The starting design is a 68-residue minibinder set against a pyrroline-5-carboxylate reductase catalytic N-terminal domain-containing protein from Streptomyces. All structures and binding effects here are model predictions, not experimental findings.

Target: MAAQSTIGIVGAGEIGRAVADKAVRHGHEVLIGNSRGPETLKAVVEQLGPKARAVTAEEAAQPDLVFLAIPFSAVPDLTSLTDWSGKVVVDTTNQFAAANPWRGRYDVGDLTGSEWVAERLPGARIVKAFNSLFAAFIAADPQHEEGRQVVFYAGDDADAKAAVAALLDQFGFAALDLGGLREGGRLMQLDGPLSARHFLLQDAG

Starting design: MYKLDLKGLNKEDVEKLEEKAEEIGADIYFIPDPSGPKPSGIELYEEDAEEHYKILKELADKLREANK

Co-folded model of the target and the binder:
Amino acid sequence: MAAQSTIGIVGAGEIGRAVADKAVRHGHEVLIGNSRGPETLKAVVEQLGPKARAVTAEEAAQPDLVFLAIPFSAVPDLTSLTDWSGKVVVDTTNQFAAANPWRGRYDVGDLTGSEWVAERLPGARIVKAFNSLFAAFIAADPQHEEGRQVVFYAGDDADAKAAVAALLDQFGFAALDLGGLREGGRLMQLDGPLSARHFLLQDAG
Amino acid sequence: MYKLDLKGLNKEDVEKLEEKAEEIGADIYFIPDPSGPKPSGIELYEEDAEEHYKILKELADKLREANK
Repeated sequence: MAAQSTIGIVGAGEIGRAVADKAVRHGHEVLIGNSRGPETLKAVVEQLGPKARAVTAEEAAQPDLVFLAIPFSAVPDLTSLTDWSGKVVVDTTNQFAAANPWRGRYDVGDLTGSEWVAERLPGARIVKAFNSLFAAFIAADPQHEEGRQVVFYAGDDADAKAAVAALLDQFGFAALDLGGLREGGRLMQLDGPLSARHFLLQDAG
Repeated sequence: MYKLDLKGLNKEDVEKLEEKAEEIGADIYFIPDPSGPKPSGIELYEEDAEEHYKILKELADKLREANK
């Protein structure tokens, strides 16, 4: 029997809910939280079903595997949320300057977006994934007639990447490793060549 | 949950929707579009979401009409 891990999801927007839905459908317990509190997420957990629980953001950050599904600009608020040391943290963010994406890009200097995130979550093992897909593609059956939906991932910790890749495989995605947070992040982050593009991995036969 | 479509609205229109949301205390969540800077929509799912959605939708409809 495969171990059932509890997955934390910080953020209850479309991306957070799509990941939560995939996780619940594949047998995981999900703790989902936002900044407003669990009472605001009643409709969300009713839609997700009994394996999902509405919790505080702090409680959602306690599992060993946590998805960040919040605006990029809110990441600094998470620094003191938990002890991030050793956690696998999936960064689904895009470096918009504000919650309203139309207000522009955040200038991260010489860093990639996920390197910037990593600096604010000390000890976390950051893996970038899901940032370039519309929530509908995350929620949909990854298996299409022409192939499987690709999800790229990037990170600097081999064990964290293996854990995320295993999760992506479980969800049915074609997980493709882009390397570290710098080189892979440049490819998949906002405005990178792979951003906002959807790929199907064709079966070799 | 309620989704407000932003089709036909320009950047200044969306800023007016943000201002109205702050005025009425609405919790709004932008739905990013990874292919470009314009968000695809605004989502409301909090307890007062229906009432807030109706107010914001009325403003959005007025703004769209003004753009014609």

The binder's first helix and residues 30 to 39 surround the target's A99 to R103, with K11, V14, P37, K38 and P39 all touching target W102. Binder D33 and P34 reach target F134, while binder Y45 lies against target A12, L41 and V44. Salt bridges join binder K3 to target E14, D27 to R36, E43 to R17, and both E15 and E18 to R103. Each candidate carries mutations in the binder and is compared with the incumbent, the best design so far.

## Candidate 1: P37E

Q: Would you keep P37E or drop it?

A: Drop it; predicted binding suffers badly. In the incumbent, this loop proline rests against target W102 and shares a backbone-to-backbone hydrogen bond with it. The variant cannot be placed reliably, so its contacts are unknown. Proline offers a nonpolar ring and a constrained backbone, and a flexible, charged glutamate plausibly gives up both advantages.

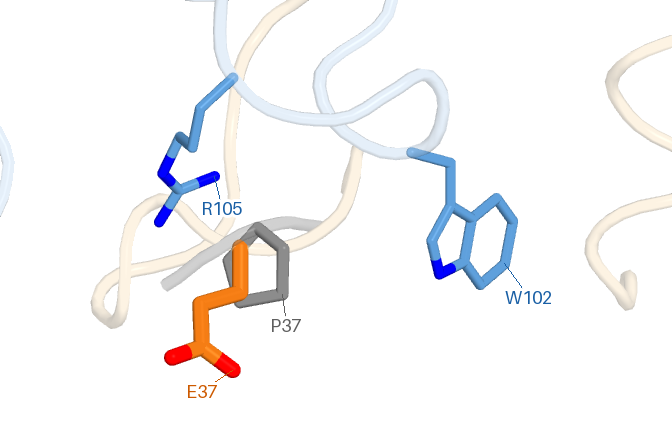
P37E beside target W102 and R105, with the old side chain gray, the new one orange and target residues blue. Here and below, any dashes link polar atoms that lie close in one sampled model; the description keeps to bonds found in a majority of the models.

## Candidate 2: K38E+E43K+Y45R

Q: Which binds more strongly, K38E+E43K+Y45R or the incumbent?

A: The incumbent, by a wide predicted margin, and the variant has no dependable position on the target. In the incumbent, binder K38 touches target W102, E43 pairs with target R17 despite lying near target E14, and Y45 covers a nonpolar patch. New positive charges near R17 could be repelled, but no single mutation can be blamed.

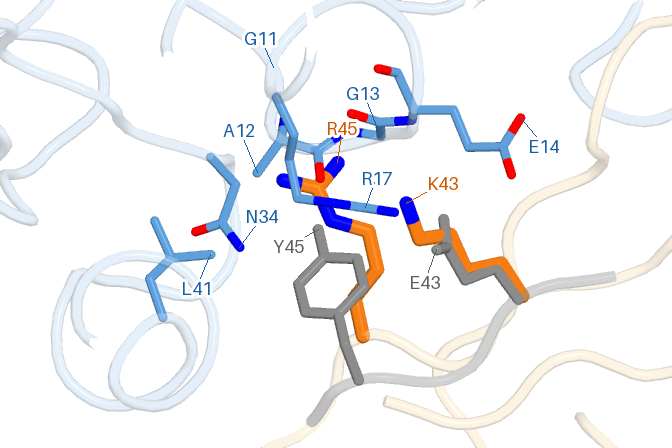
Y45R and E43K laid onto the earlier design's pose, near target A12, E14, R17 and L41.

## Candidate 3: K3A+K11F+E15R

Q: Does K3A+K11F+E15R strengthen, weaken or preserve binding?

A: It weakens binding greatly, by this computed estimate. The mutations remove the side chains that form salt bridges with target E14 and R103, along with the lysine that hydrogen-bonds to the backbone of target W102. An arginine facing R103 may also turn attraction into repulsion. The variant's placement is too uncertain to tell these effects apart.

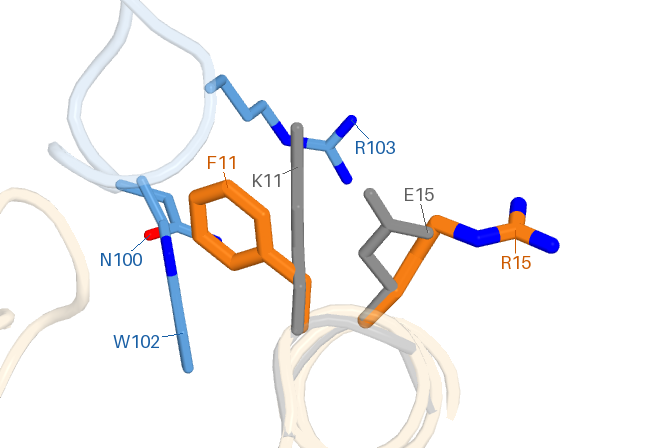
K11F and E15R laid onto the earlier design's pose, near target N100, W102 and R103.

## Candidate 4: S35R

Q: Is there any binding benefit from S35R?

A: No benefit and no harm are predicted, so the incumbent stays. The loop serine only grazes target A196, whereas the longer arginine lies against both A196 and F134. The added contact brings no clear gain, perhaps because confining a flexible, charged side chain costs about as much as it returns.

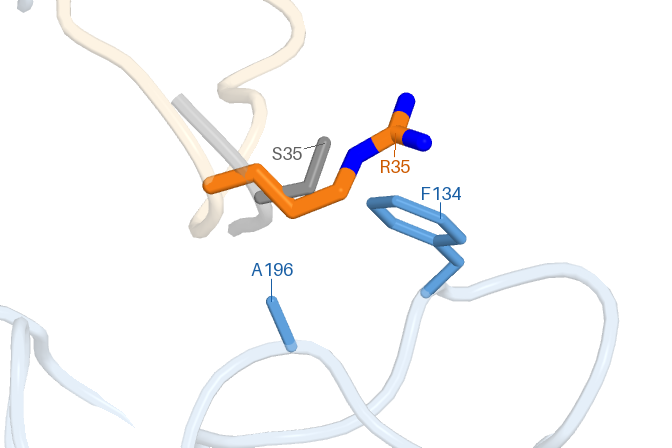
S35R beside target F134 and A196.

## Candidate 5: P37F

Q: Should P37F be kept or dropped?

A: Drop it; modelled binding suffers. Phenylalanine might seem a natural partner for target W102, yet the proline's contact and backbone hydrogen bond give way to a complex that cannot be modelled with confidence. Together with P37E, this suggests that nonpolar character is not enough and that proline's compact shape or rigidity matters.

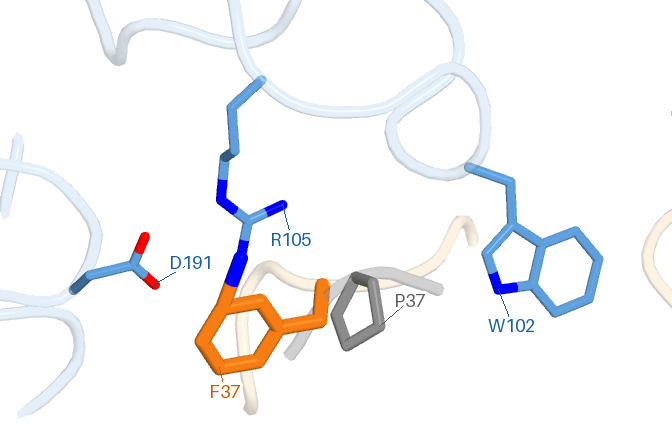
P37F with target W102, R105 and D191.

## Candidate 6: K11F

Q: Rank K11F against the incumbent: which binds more strongly?

A: The incumbent is predicted to bind far more strongly. From the first helix, binder K11 lays its hydrocarbon stem against target W102 and hydrogen-bonds to that residue's backbone. A phenylalanine side chain lacks both the flexibility and the donor group, a possible reason why no reliable arrangement emerges. K11F alone is thus enough to cause a loss like candidate 3's, though that does not clear the other mutations there.

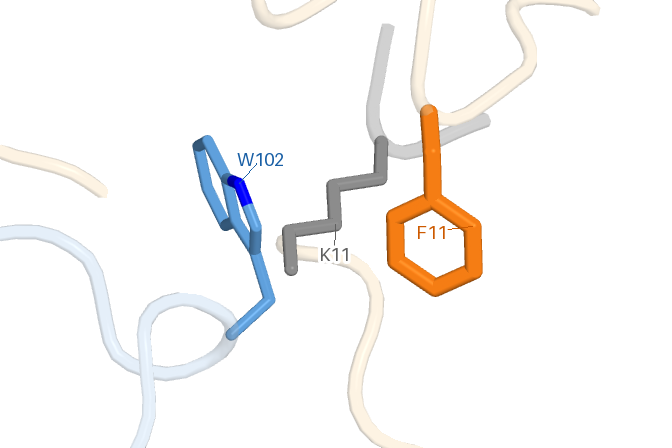
K11F beside target W102.

## Candidate 7: Y45F

Q: What is your best estimate of how Y45F affects binding?

A: It strengthens binding, by this prediction, and becomes the incumbent. The loop tyrosine touches target A12, L41 and V44; in this model the phenylalanine retains V44. Elsewhere, binder Y29 gains contact with target A12 and G13 and a hydrogen bond to target N34. Removing the hydroxyl may suit these nonpolar surroundings and let the neighbouring strand settle closer.

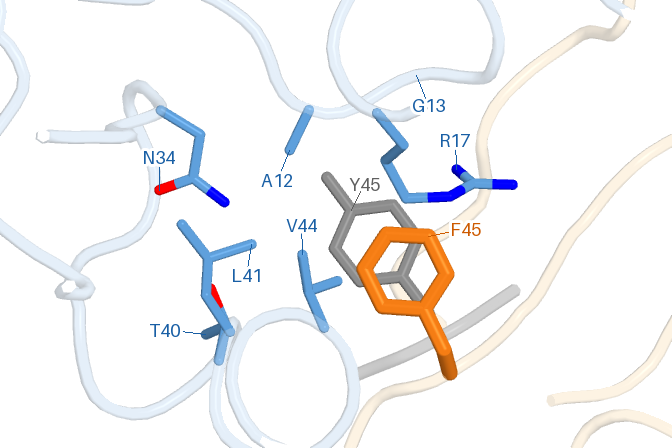
Y45F among target A12, G13, N34, L41 and V44.

## Candidate 8: E43A

Q: Does E43A bring any binding benefit?

A: None; it is a predicted liability and is discarded. In the third strand, binder E43 forms a salt bridge with target R17 but sits near the like-charged target E14. Alanine removes both interactions and touches target F134 instead, while binder P34 loses its contact with F134. The salt bridge seems to be worth more than relief from the repulsion.

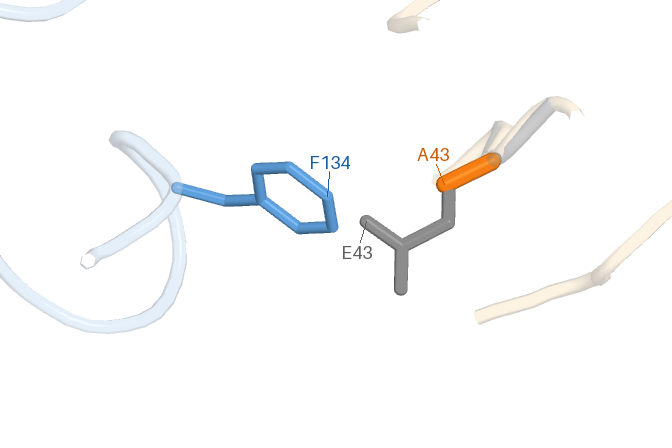
E43A near target F134, with the old binder laid onto the new pose.

## Candidate 9: F45H

Q: Would you keep or drop F45H?

A: Drop it; computed binding falls. Histidine trades the phenylalanine's contact with target V44 for a hydrogen bond to target R17. Binder E47 also gains a salt bridge with target K42, and binder E18 loses its snug fit against target N100. The new polar interactions do not compensate, which, as with Y45F, points to a preference for a nonpolar ring here.

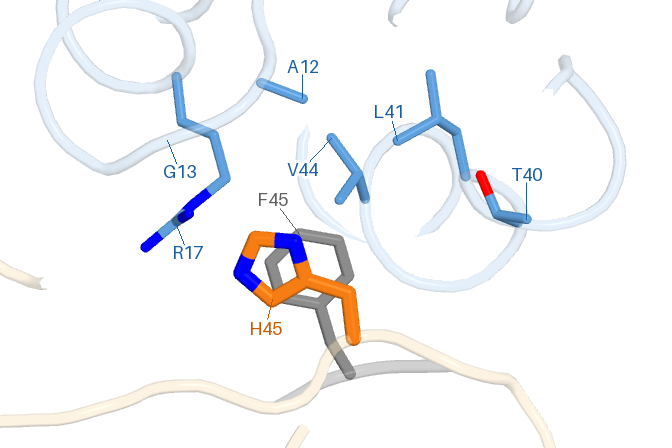
F45H near target R17, L41 and V44.

## Candidate 10: P39G

Q: Which is the stronger binder, P39G or the incumbent?

A: The incumbent, and the predicted gap is large. Binder P39, in the third strand, fits against target P101 and W102, while the glycine variant finds no convincing place on the target. Glycine removes the ring and frees the backbone, so lost surface and added flexibility may both contribute.

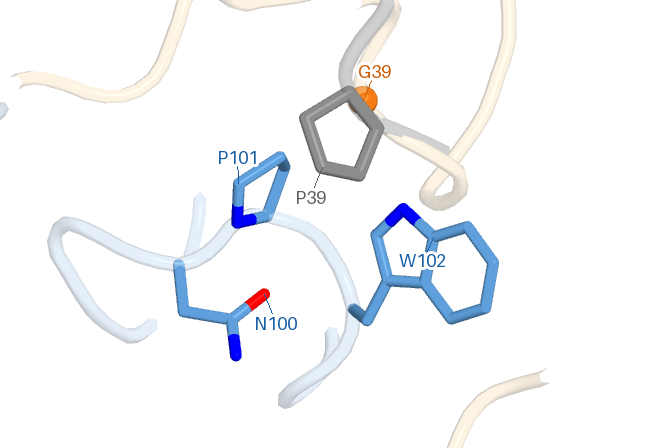
P39G beside target N100, P101 and W102.

## Candidate 11: P34L

Q: Would you expect P34L to strengthen, weaken or preserve binding?

A: It is expected to strengthen binding, and it becomes the incumbent, with Y45F retained. The loop proline touches target F134 and A196; leucine keeps both and extends to target N94, F96 and S132. Binder P32 now meets target F96 as well as P101, although binder E18 fits less closely against target N100. Leucine probably fills a largely nonpolar hollow that proline is too short to occupy.

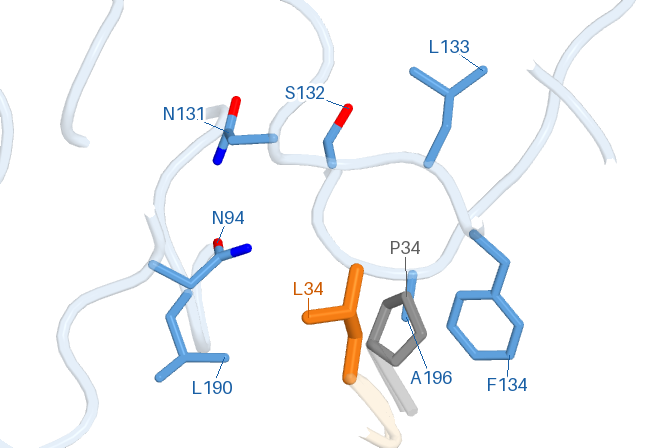
P34L among target N94, S132, F134 and A196.

## Candidate 12: P37E

Q: Is there any benefit from P37E now that Y45F+P34L is in place?

A: None; it is again a severe predicted liability. This time the model shows the glutamate near the like-charged target D191, without the proline's contact and backbone hydrogen bond to target W102. Binder E15 loses its salt bridge with target R103, and binder F30 and P32 lose contact with target P101 and F96, respectively. Binder K11 regains a hydrogen bond to the W102 backbone, but the design is dropped. Repulsion may add to the cost of losing proline, which P37F shows can hurt without any charge.

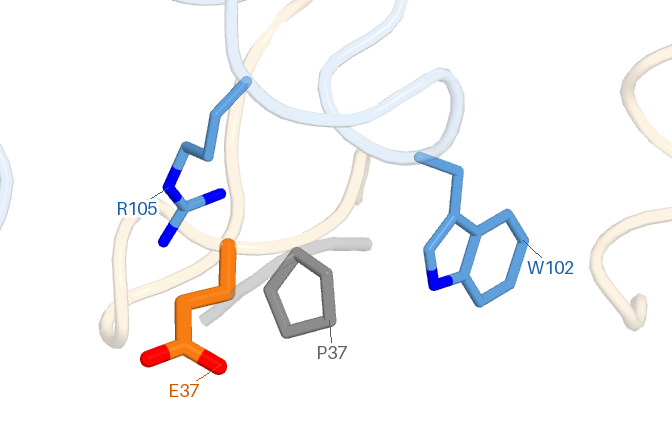
P37E with target W102 and R105.

## Candidate 13: I31T+P32I+E46D

Q: Keep I31T+P32I+E46D, or drop it?

A: Keep it; predicted binding improves, making this the incumbent. In the second strand, T31 still touches target E14, while I32 retains target F96 and P101 and adds a backbone hydrogen bond to E14. Unlike proline, isoleucine has a backbone NH to donate, which may explain that bond. Loop residue D46 stays against target T40.

Binder P37 gains target F96 and loses its backbone-to-backbone bond with W102, though its backbone still hydrogen-bonds to that residue. Binder F30 leaves target P101, and L34 leaves target N94. Because the mutations arrive together, none can take the credit alone.

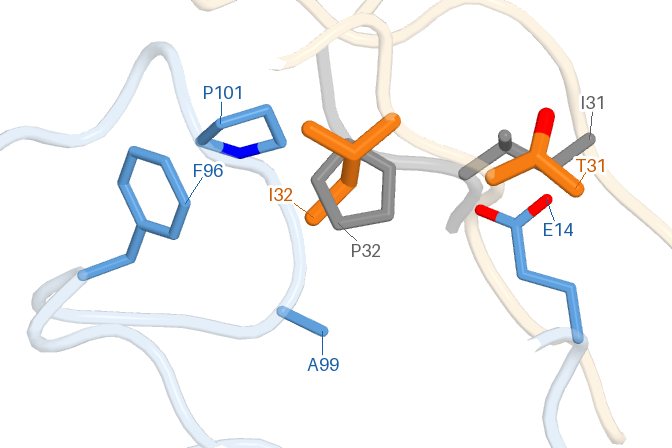
P32I and I31T near target E14, F96, A99 and P101.

## Candidate 14: N10F

Q: Rank N10F against the incumbent: which binds more strongly?

A: Neither; they look equivalent in the prediction, and the incumbent stays. Asparagine and phenylalanine alike only brush target W102 from this loop position. An aromatic ring apparently adds little when it is not placed to make real contact.

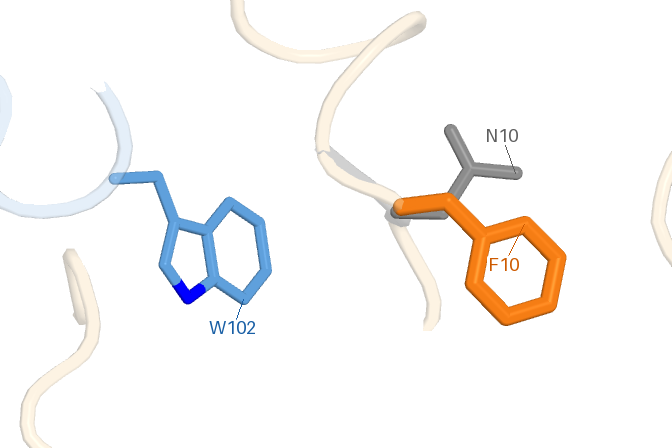
N10F near target W102.

## Candidate 15: E18H+P37F+E43Y

Q: Does E18H+P37F+E43Y strengthen, weaken or preserve binding?

A: It weakens binding sharply, by this computed estimate, and is dropped. In the incumbent, E18 hydrogen-bonds to target N100 and pairs with R103, P37 meets target F96 and W102, and E43 pairs with target R17. The variant sits differently: H18 hydrogen-bonds to target R197, F37 touches target F152 and L176, and Y43 meets target H144, E146 and L200. Losing several anchors at once probably undoes the original fit, but the share of each mutation is unknown.

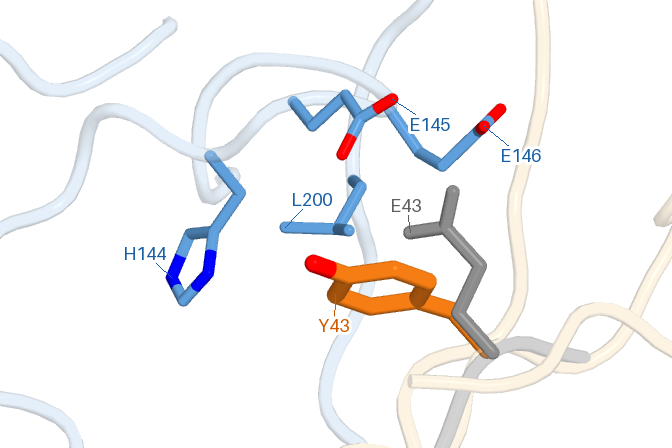
E43Y near target H144, E146 and L200, with the old binder laid onto the new pose.

## What the target wants

The best design is candidate 13, carrying I31T+P32I+P34L+Y45F+E46D. It is predicted to bind far better than the start, and its interface is modelled with confidence.

Final design: MYKLDLKGLNKEDVEKLEEKAEEIGADIYFTIDLSGPKPSGIELFDEDAEEHYKILKELADKLREANK

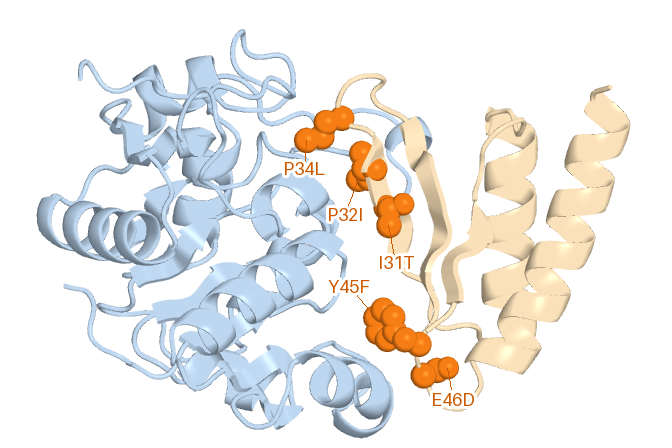
The final complex, with the target pale blue, the binder pale orange and side chains that differ from the start as orange spheres.

The predictions favor a close fit around target P101 and W102, with prolines at binder positions 37 and 39 and lysine at 11. They favor leucine at 34, against target F96 and F134, and phenylalanine at 45, which in the final model touches target A12, L41 and V44. T31, I32 and D46 are supported only as a group.

Acidic side chains suit the target's arginines: binder E43 pairs with R17, and binder E18 with R103, though only position 43 is tested alone. Larger residues at the peripheral positions 10 and 35 make little predicted difference. The predictions argue against phenylalanine at 11, glutamate or phenylalanine at 37, glycine at 39, alanine at 43 and a more polar ring at 45.